Researcher: The nanobody covers a patch of microtubule-associated proteins 1A/1B light chain 3C where hydrophobic strand residues meet a helix, with charged side chains around the rim.

The target sequence is MKLYEVKAEASRQQEVANIRSKFPNKIPVVVERYAKESTLPVLDKTKFLVPQELTMSQFVTILRNRMQLQSTMSFYLLVNNRSLVSLSRPLSEVYRECRDDDGFLYVTYASQEVFG

The starting nanobody is EVQLVESGGGLVQPGGSLRLSCAASGFNFEYTNMSWVRQAPGKGLEWVAVIWAFASAKEYVDSVKGRFTISRDNAKKSLYLQMNSLRAEDTAVYYCARTRGEDYYTPESLDVRGQGTLVTVSS

Co-folded model of the target and the binder:
């Protein structure tokens, strides 16, 4: 195992531990652009502390607003690069099921539903 | 253009109350997380409170919990801070701010500023 990879994972785990200590009712989320995405903008910040009661649909609305997307622009979320998550679910449920071993929840955004 | 205009500051005795207002324009206020930050004389900026879009959560710095209440009125595009049981250490210029997301509990995570409104708590 390379020292960088071990060190980076340990650093991410410590970051989550610090966040959870300070804000126990927040979900640490990393939002990433799908690698083949060509239409949606890159976010200037990729990490979010999200209230656990927020639904996925509300989170989508916040992200669309941050990206200044027109109402006609398609926007989809994937969790751990897998199937679309039900938009009615609160992030607390998605986190419990789908969080990474490092403690972050990783979501990917794309303009098409083709990779799920 | 994005504008944030604070009002409601003033001189108040310890134990008193003030309500700060912030008028927002130039962006989709209703979908935007909003914060109050403050700067005491000779000090750096301190995050005070945040309210998420959809009013889904509110957070406060420990020193103001139970005394301050952040709220918003999306129809009026307004952010509020109700400050009760004021103390001398609450003396500061208070700023309305738009948050960037991940580090909203630190002033460096904010991308918009108002001019500020001065709150002085003094006998």
């Amino acid at each position: 195992m390379k020292l960088y990879e071990v060190k980076a994972e340990a650093s991410r785990q410590q970051e989550v531990a610090n966040i959870r200590s300070k804000f126990p009712n927040k979900i640490p989320v990393v939002v990433e652009r799908y690698a083949k995405e060509s239409t949606l903008p890159v976010l200037d910040k990729t990490k979010f502390l999200v209230p656990q009661e927020l639904t996925m649909s509300q989170f989508v609305t916040i992200l669309r607003n941050r990206m200044q997307l027109q109402s006609t622009m398609s926007f989809y979320l994937l969790v751990n690069n897998r199937s679309l998550v039900s938009l009615s679910r609160p992030l607390s449920e998605v986190y419990r099921e789908c969080r990474d071993d490092d403690g972050f929840l990783y979501v990917t955004y794309a303009s098409q539903e083709v990779f799920g | 253009e994005v504008q944030l205009v604070e009002s409601g500051g003033g001189l108040v005795q310890p134990g008193g109350s003030l309500r700060l207002s912030c008028a927002a324009s130039g962006f989709n206020f209703e979908y935007t997380n909003m914060s109050w930050v403050r700067q005491a004389p000779g000090k750096g900026l301190e995050w005070v409170a945040v309210i998420w879009a959809f009013a889904s959560a509110k957070e406060y710095v420990d020193s103001v919990k139970g005394r301050f209440t952040i709220s918003r009125d999306n129809a009026k595009k307004s952010l509020y801070l109700q400050m009760n049981s004021l103390r001398a250490e609450d003396t500061a210029v208070y700023y309305c701010a738009r948050t960037r997301g991940e580090d909203y509990y630190t002033p460096e995570s904010l991308d918009v500023r108002g001019q500020g409104t001065l709150v002085t708590v003094s006998s």

Modeller: Each chain is numbered sequentially, without an antibody scheme. All structures and binding changes here are computed, not measured.

Researcher: Is the binder with Phe54 to His, in CDR2, predicted to outperform the start?

Modeller: No, it underperforms. Phe54 rests against the target's helix at Gln58, Thr61 and Ile62, while the variant has no reliable pose. Histidine may be too small and polar there.

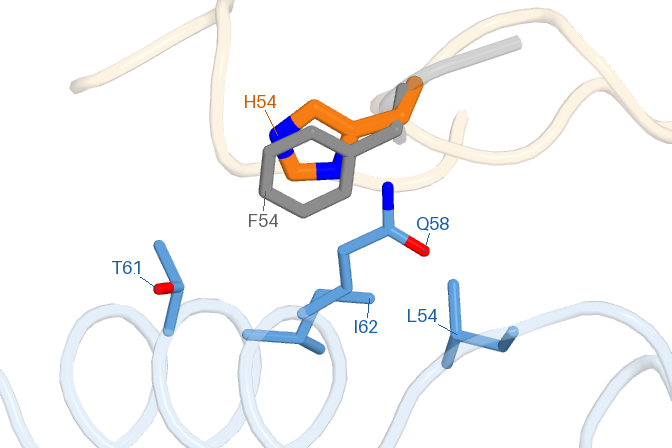
Phe54 to His, overlaid on the earlier pose, with the old side chain gray, the new orange, and target Gln58, Thr61 and Ile62 blue. Here and below, any dashes link polar atoms that lie close in one sampled model; the discussion ignores those that don't recur across predictions.

Researcher: How does Arg100 to Asn, in CDR3, compare with the running best?

Modeller: Its predicted affinity probably falls short. Arg100 forms a salt bridge with target Asp44 and a backbone hydrogen bond to Arg66. Asparagine may lack the reach, though its placement is uncertain.

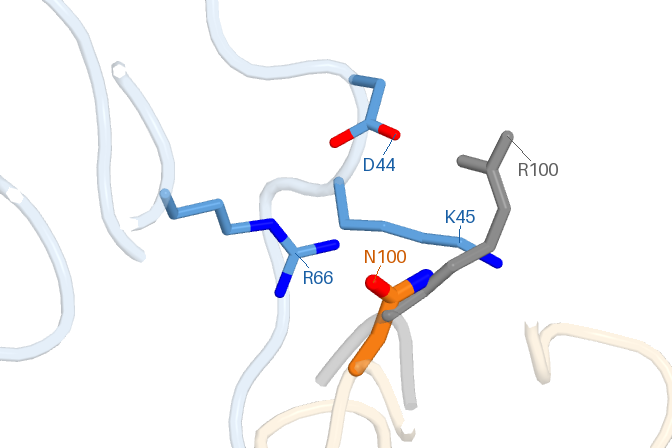
Arg100 to Asn beside target Asp44, Lys45 and Arg66.

Researcher: Weaker or stronger with Thr99 to Ile, in CDR3?

Modeller: Predicted weaker, with no dependable pose. Thr99 has no steady target contact, so contacts don't explain this.

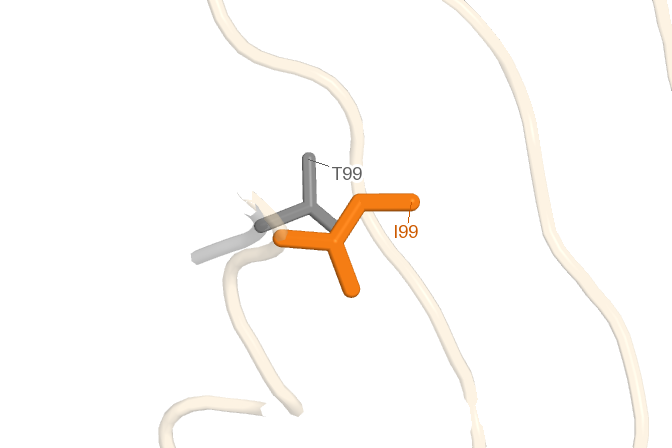
Thr99 to Ile, with no target residue nearby.

Researcher: Up, down or flat after Arg100 to Lys?

Modeller: Modelled binding goes down, and the pose is unresolved. Lysine keeps the positive charge, so arginine's broad, flat end may matter more than charge alone.

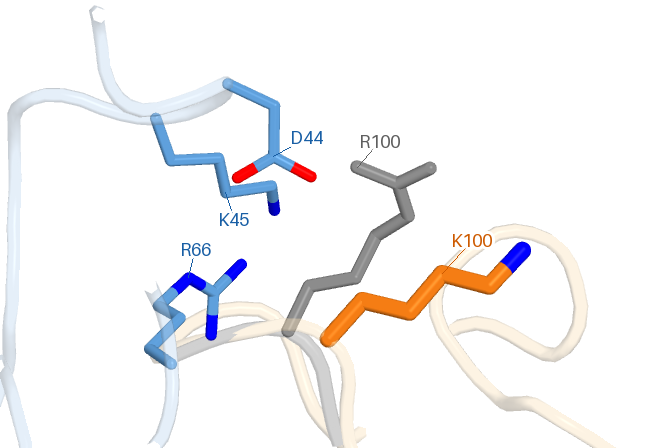
Arg100 to Lys near target Asp44, Lys45 and Arg66.

Researcher: Is Tyr31 to Ser, in CDR1, an improvement or a regression?

Modeller: A predicted regression. Tyr31 lies against target Thr61 and Asn65, with a backbone hydrogen bond to the latter. The candidate cannot be placed reliably, perhaps because serine covers too little helix.

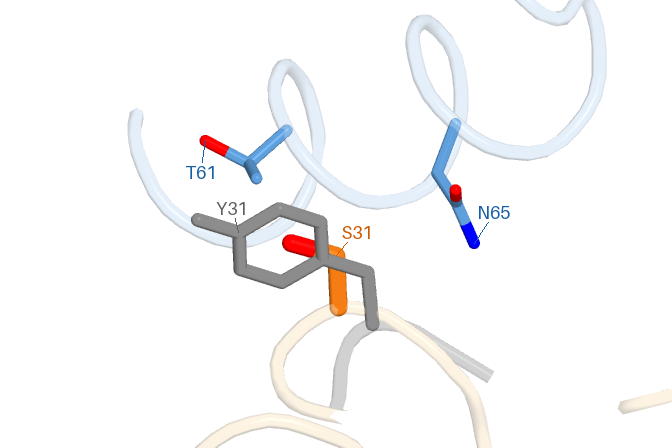
Tyr31 to Ser beside target Thr61 and Asn65.

Researcher: Is Ser56 to Arg, in CDR2, beneficial together with Arg100 to Gly?

Modeller: No, the pair is predicted to be detrimental. Ser56 only grazes target Pro51, Glu53 and Leu54, while glycine removes the side chain that pairs with Asp44. No clear pose emerges, and either substitution could be responsible.

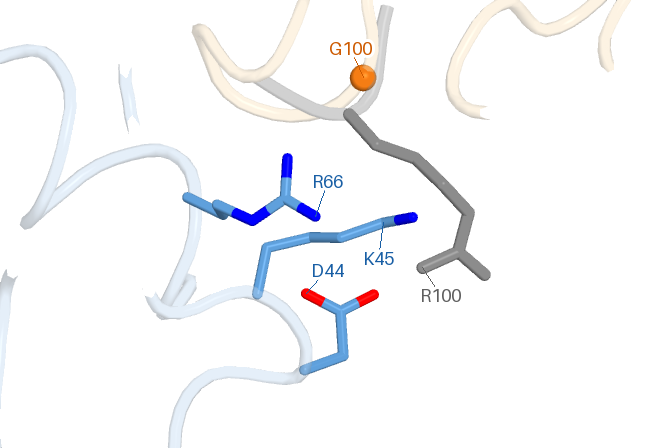
Arg100 to Gly near target Asp44, Lys45 and Arg66.

Researcher: Does Trp52 to Gly, in CDR2, outperform the running best?

Modeller: It is predicted to underperform. Trp52 spans target Leu49, Val50, Pro51, Leu54 and Ile62. Glycine presumably leaves that hydrophobic patch uncovered, and the pose becomes uncertain.

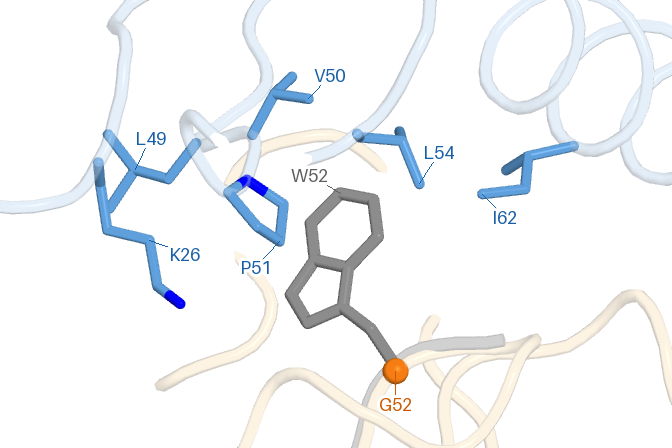
Trp52 to Gly, overlaid on the earlier pose, among target Leu49, Pro51, Leu54 and Ile62.

Researcher: How does Ala57 to Ser, in CDR2, compare?

Modeller: It comes out ahead in predicted affinity and becomes the running best. Serine keeps the contact with target Pro51 and adds a hydrogen bond to Lys26, plausibly the source of the gain. Binder Glu59 also gains contact with target Phe23.

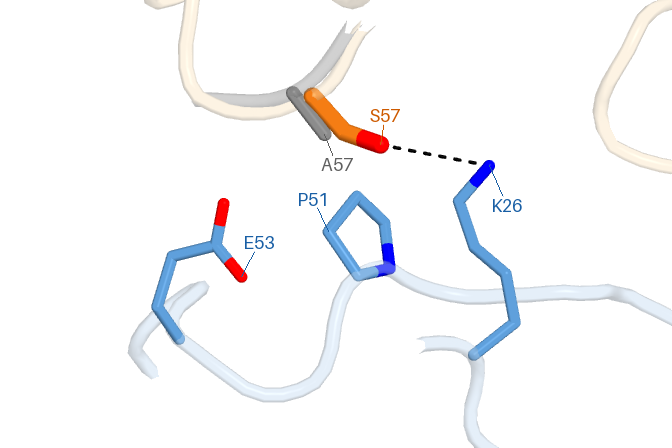
Ala57 to Ser beside target Lys26, Pro51 and Glu53.

Researcher: Weaker or stronger with Glu59 to Trp, in CDR2?

Modeller: Predicted far weaker. Glu59 touches target Phe23 and forms a salt bridge with Lys26. Bulky, neutral tryptophan cannot keep that charge pairing, which may be why no firm pose emerges.

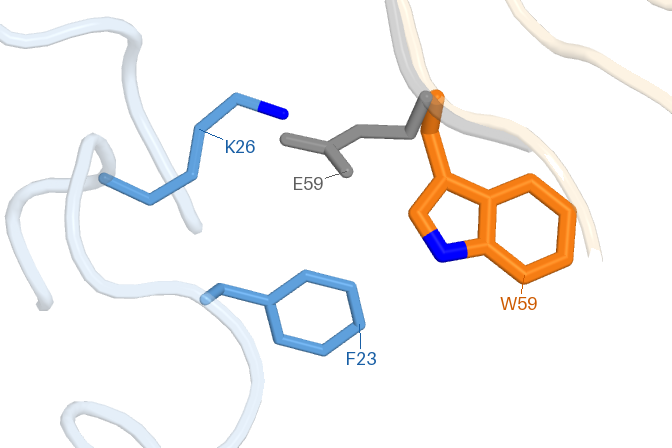
Glu59 to Trp, overlaid on the earlier pose, near target Phe23 and Lys26.

Researcher: Up, down or flat after Tyr104 to Leu with Leu110 to Val, both in CDR3?

Modeller: Computed binding goes up, and both carry forward. Tyr104 lies against target Ile19, Phe48 and Leu49, whereas leucine only brushes Leu49. Neither residue at 110 makes steady contact. Binder Arg100 gains packing against target Asp44, but the contacts offer little explanation.

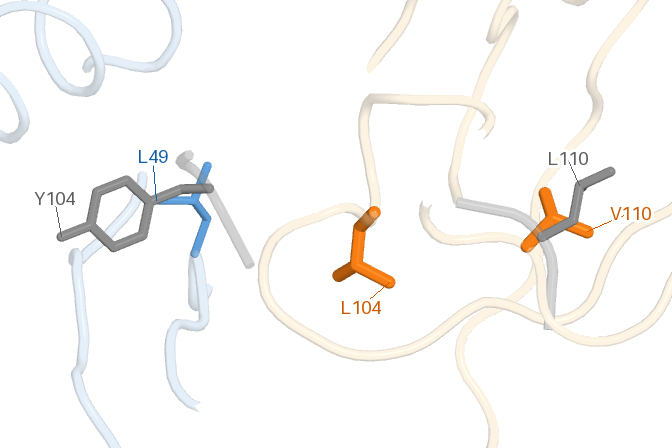
Tyr104 to Leu and Leu110 to Val, with the old binder overlaid on the new pose and target Leu49 drawn.

Researcher: Is returning Leu104 to Tyr an improvement or a regression?

Modeller: Neither; it is predicted to be on par, so leucine stays. Both merely brush target Leu49 here. That suggests Val110 supplies the preceding gain, perhaps through loop shape.

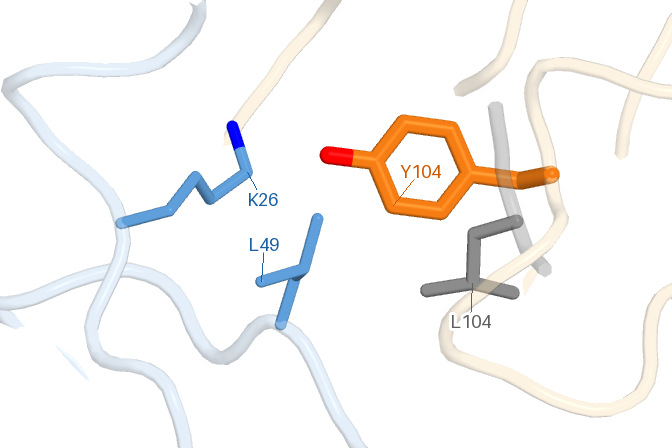
Leu104 to Tyr near target Lys26 and Leu49.

Researcher: Is Ala53 to Val, in CDR2, beneficial?

Modeller: No, it is predicted to be highly detrimental. Alanine's methyl group sits against target Ile62, where a branched side chain may not fit. The candidate has no trustworthy pose.

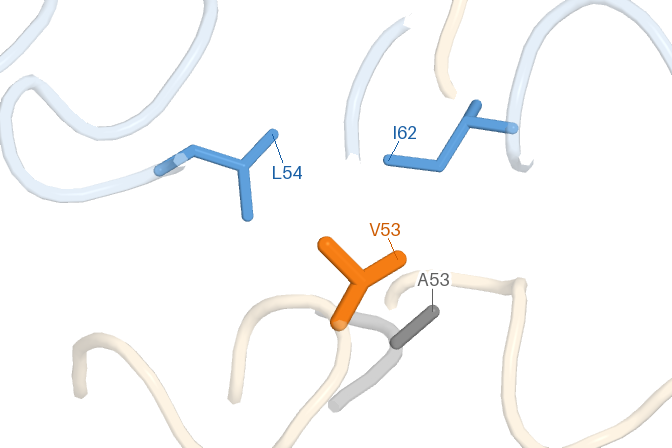
Ala53 to Val beside target Leu54 and Ile62.

Researcher: Does Trp52 to Val, with Tyr105 to Glu in CDR3, outperform the running best?

Modeller: Its predicted binding is far worse, and its pose unresolved. Trp52 covers the hydrophobic patch, while Tyr105 contacts target Phe23 and Leu49 and hydrogen-bonds to Leu49's backbone. Losing either ring could be costly, but their effects cannot be separated.

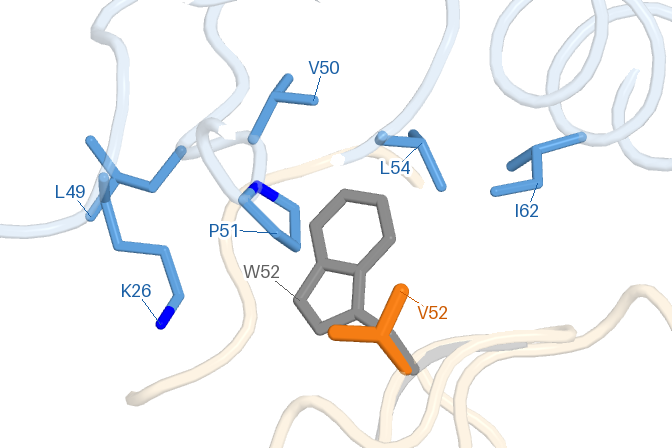
Trp52 to Val, overlaid on the earlier pose, among target Leu49, Pro51, Leu54 and Ile62.

Researcher: How does Ser57 to Thr, with Gly101 to Phe in CDR3, compare?

Modeller: It falls short in predicted affinity. Threonine touches target Lys26 and Pro51 but hydrogen-bonds to Glu53 instead of Lys26. Phenylalanine, like glycine, only skims target Lys45 and Arg66. Binder Trp52 loses packing against target Leu54, as does Arg100 against Asp44 and Arg66, suggesting a shifted fit.

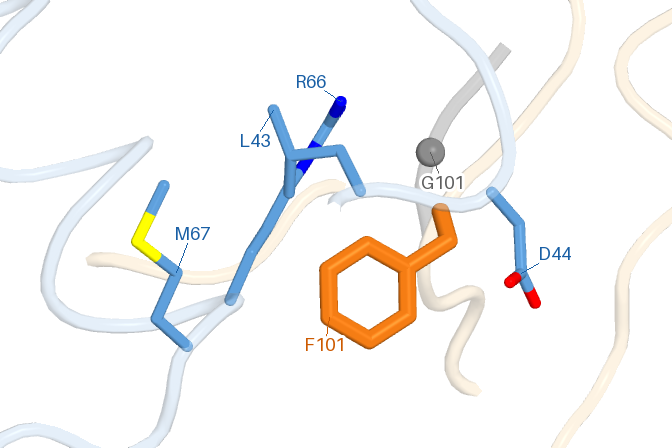
Gly101 to Phe, with the old binder overlaid on the new pose, near target Leu43, Asp44 and Arg66.

Researcher: Weaker or stronger with Ser56 to Val and Arg100 to Tyr?

Modeller: Neither, by prediction, so the running best stands. Valine meets target Pro51 and Leu54, where serine has no steady contact. Tyrosine gives up the Asp44 salt bridge but lies against target Lys45, Phe48 and Arg66. New packing may offset that loss.

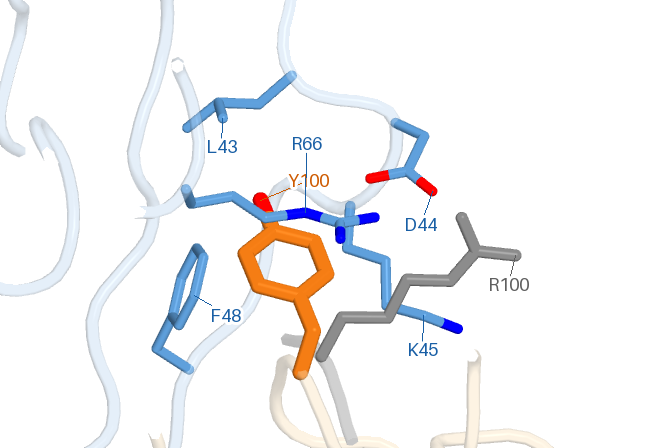
Arg100 to Tyr among target Asp44, Lys45, Phe48 and Arg66.

Researcher: Up, down or flat after Ala53 to Ile?

Modeller: Predicted binding drops sharply, with no reliable pose. As with valine, the space against target Ile62 seems too tight.

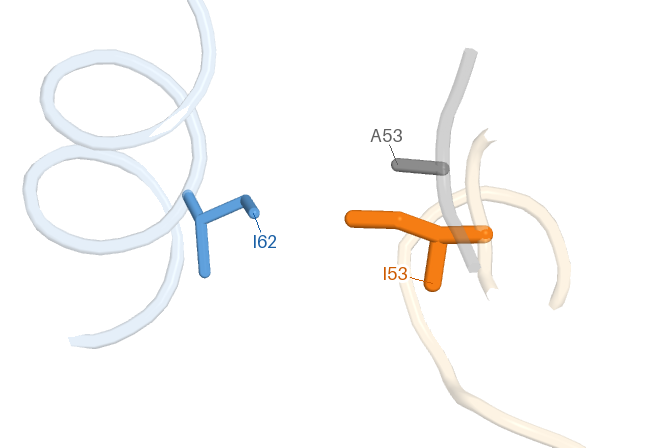
Ala53 to Ile beside target Ile62.

Researcher: Is Gly101 to Pro an improvement or a regression?

Modeller: A predicted improvement, and it is kept. Glycine skims target Lys45, Lys47, Phe48 and Arg66, whereas proline nestles against Phe48, Ile62 and Arg66, perhaps also stiffening the loop. Binder Glu102 gains contact with Arg66. The candidate wins although Trp52 loses target Leu54 and Arg100 loses its packing and salt bridge with Asp44.

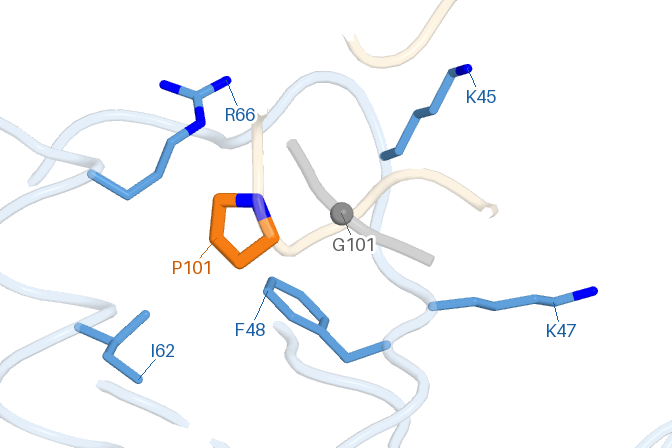
Gly101 to Pro among target Phe48, Ile62 and Arg66.

Researcher: Is Pro101 to Phe beneficial?

Modeller: No, it is expected to be severely detrimental. Proline's packing disappears, phenylalanine only grazes target Leu49, and binder Glu102 loses target Arg66. The site apparently suits a compact ring better than a large aromatic one.

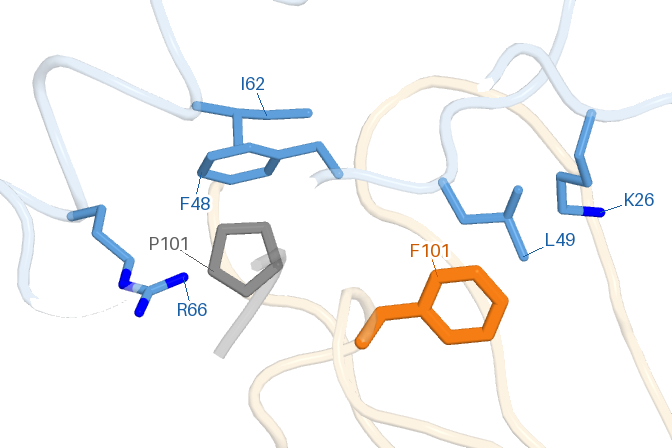
Pro101 to Phe near target Phe48, Leu49, Ile62 and Arg66.

Researcher: Does Ser56 to Asp with Leu104 to Tyr outperform the running best?

Modeller: Yes, in predicted binding, and both are kept. Serine brushes target Pro51, Glu53 and Leu54, while aspartate has no steady contact. Leucine rests on target Leu49; tyrosine also reaches Ile19 and Lys47 and hydrogen-bonds to Glu15. Binder Trp52 regains target Leu54 but loses Leu49. Tyrosine's contacts look helpful, yet the same substitution is neutral earlier, so neither change earns sole credit.

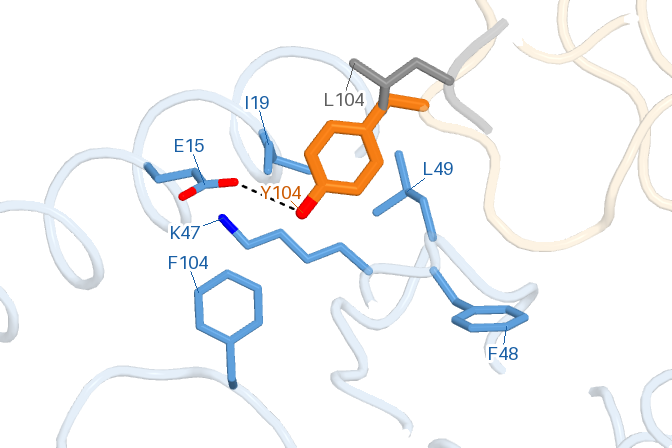
Leu104 to Tyr among target Glu15, Ile19, Lys47 and Leu49.

Researcher: Which design is best overall?

Modeller: That last candidate, predicted to bind far better than the start. It carries Ser56 to Asp, Ala57 to Ser, Gly101 to Pro and Leu110 to Val, with tyrosine back at 104.

Its sequence is EVQLVESGGGLVQPGGSLRLSCAASGFNFEYTNMSWVRQAPGKGLEWVAVIWAFADSKEYVDSVKGRFTISRDNAKKSLYLQMNSLRAEDTAVYYCARTRPEDYYTPESVDVRGQGTLVTVSS

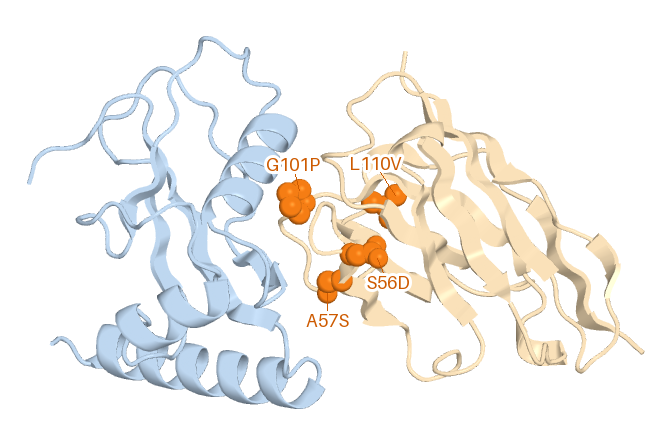
The final complex, with the target pale blue, the binder pale orange and side chains that differ from the start as orange spheres.

Researcher: What does this target want from a binder?

Modeller: The predictions favor aromatic cover: binder Trp52 on the hydrophobic patch, Tyr31 and Phe54 along the helix, and probably Tyr105 by target Phe23. Near target Lys26, they favor a small hydrogen-bonding serine at binder position 57 and an acidic glutamate at 59. Against target Ile62, they favor compact residues, alanine at 53 and proline at 101.

Binder position 100 seems to suit a large, flat-ended side chain, and its salt bridge is dispensable. Position 104 accepts leucine or tyrosine. Thr99 and Val110 appear worth keeping despite making no steady contact. The predictions argue against branching at 53, large aromatics at 59 or 101, and shrinking the rings at 31, 52 or 54.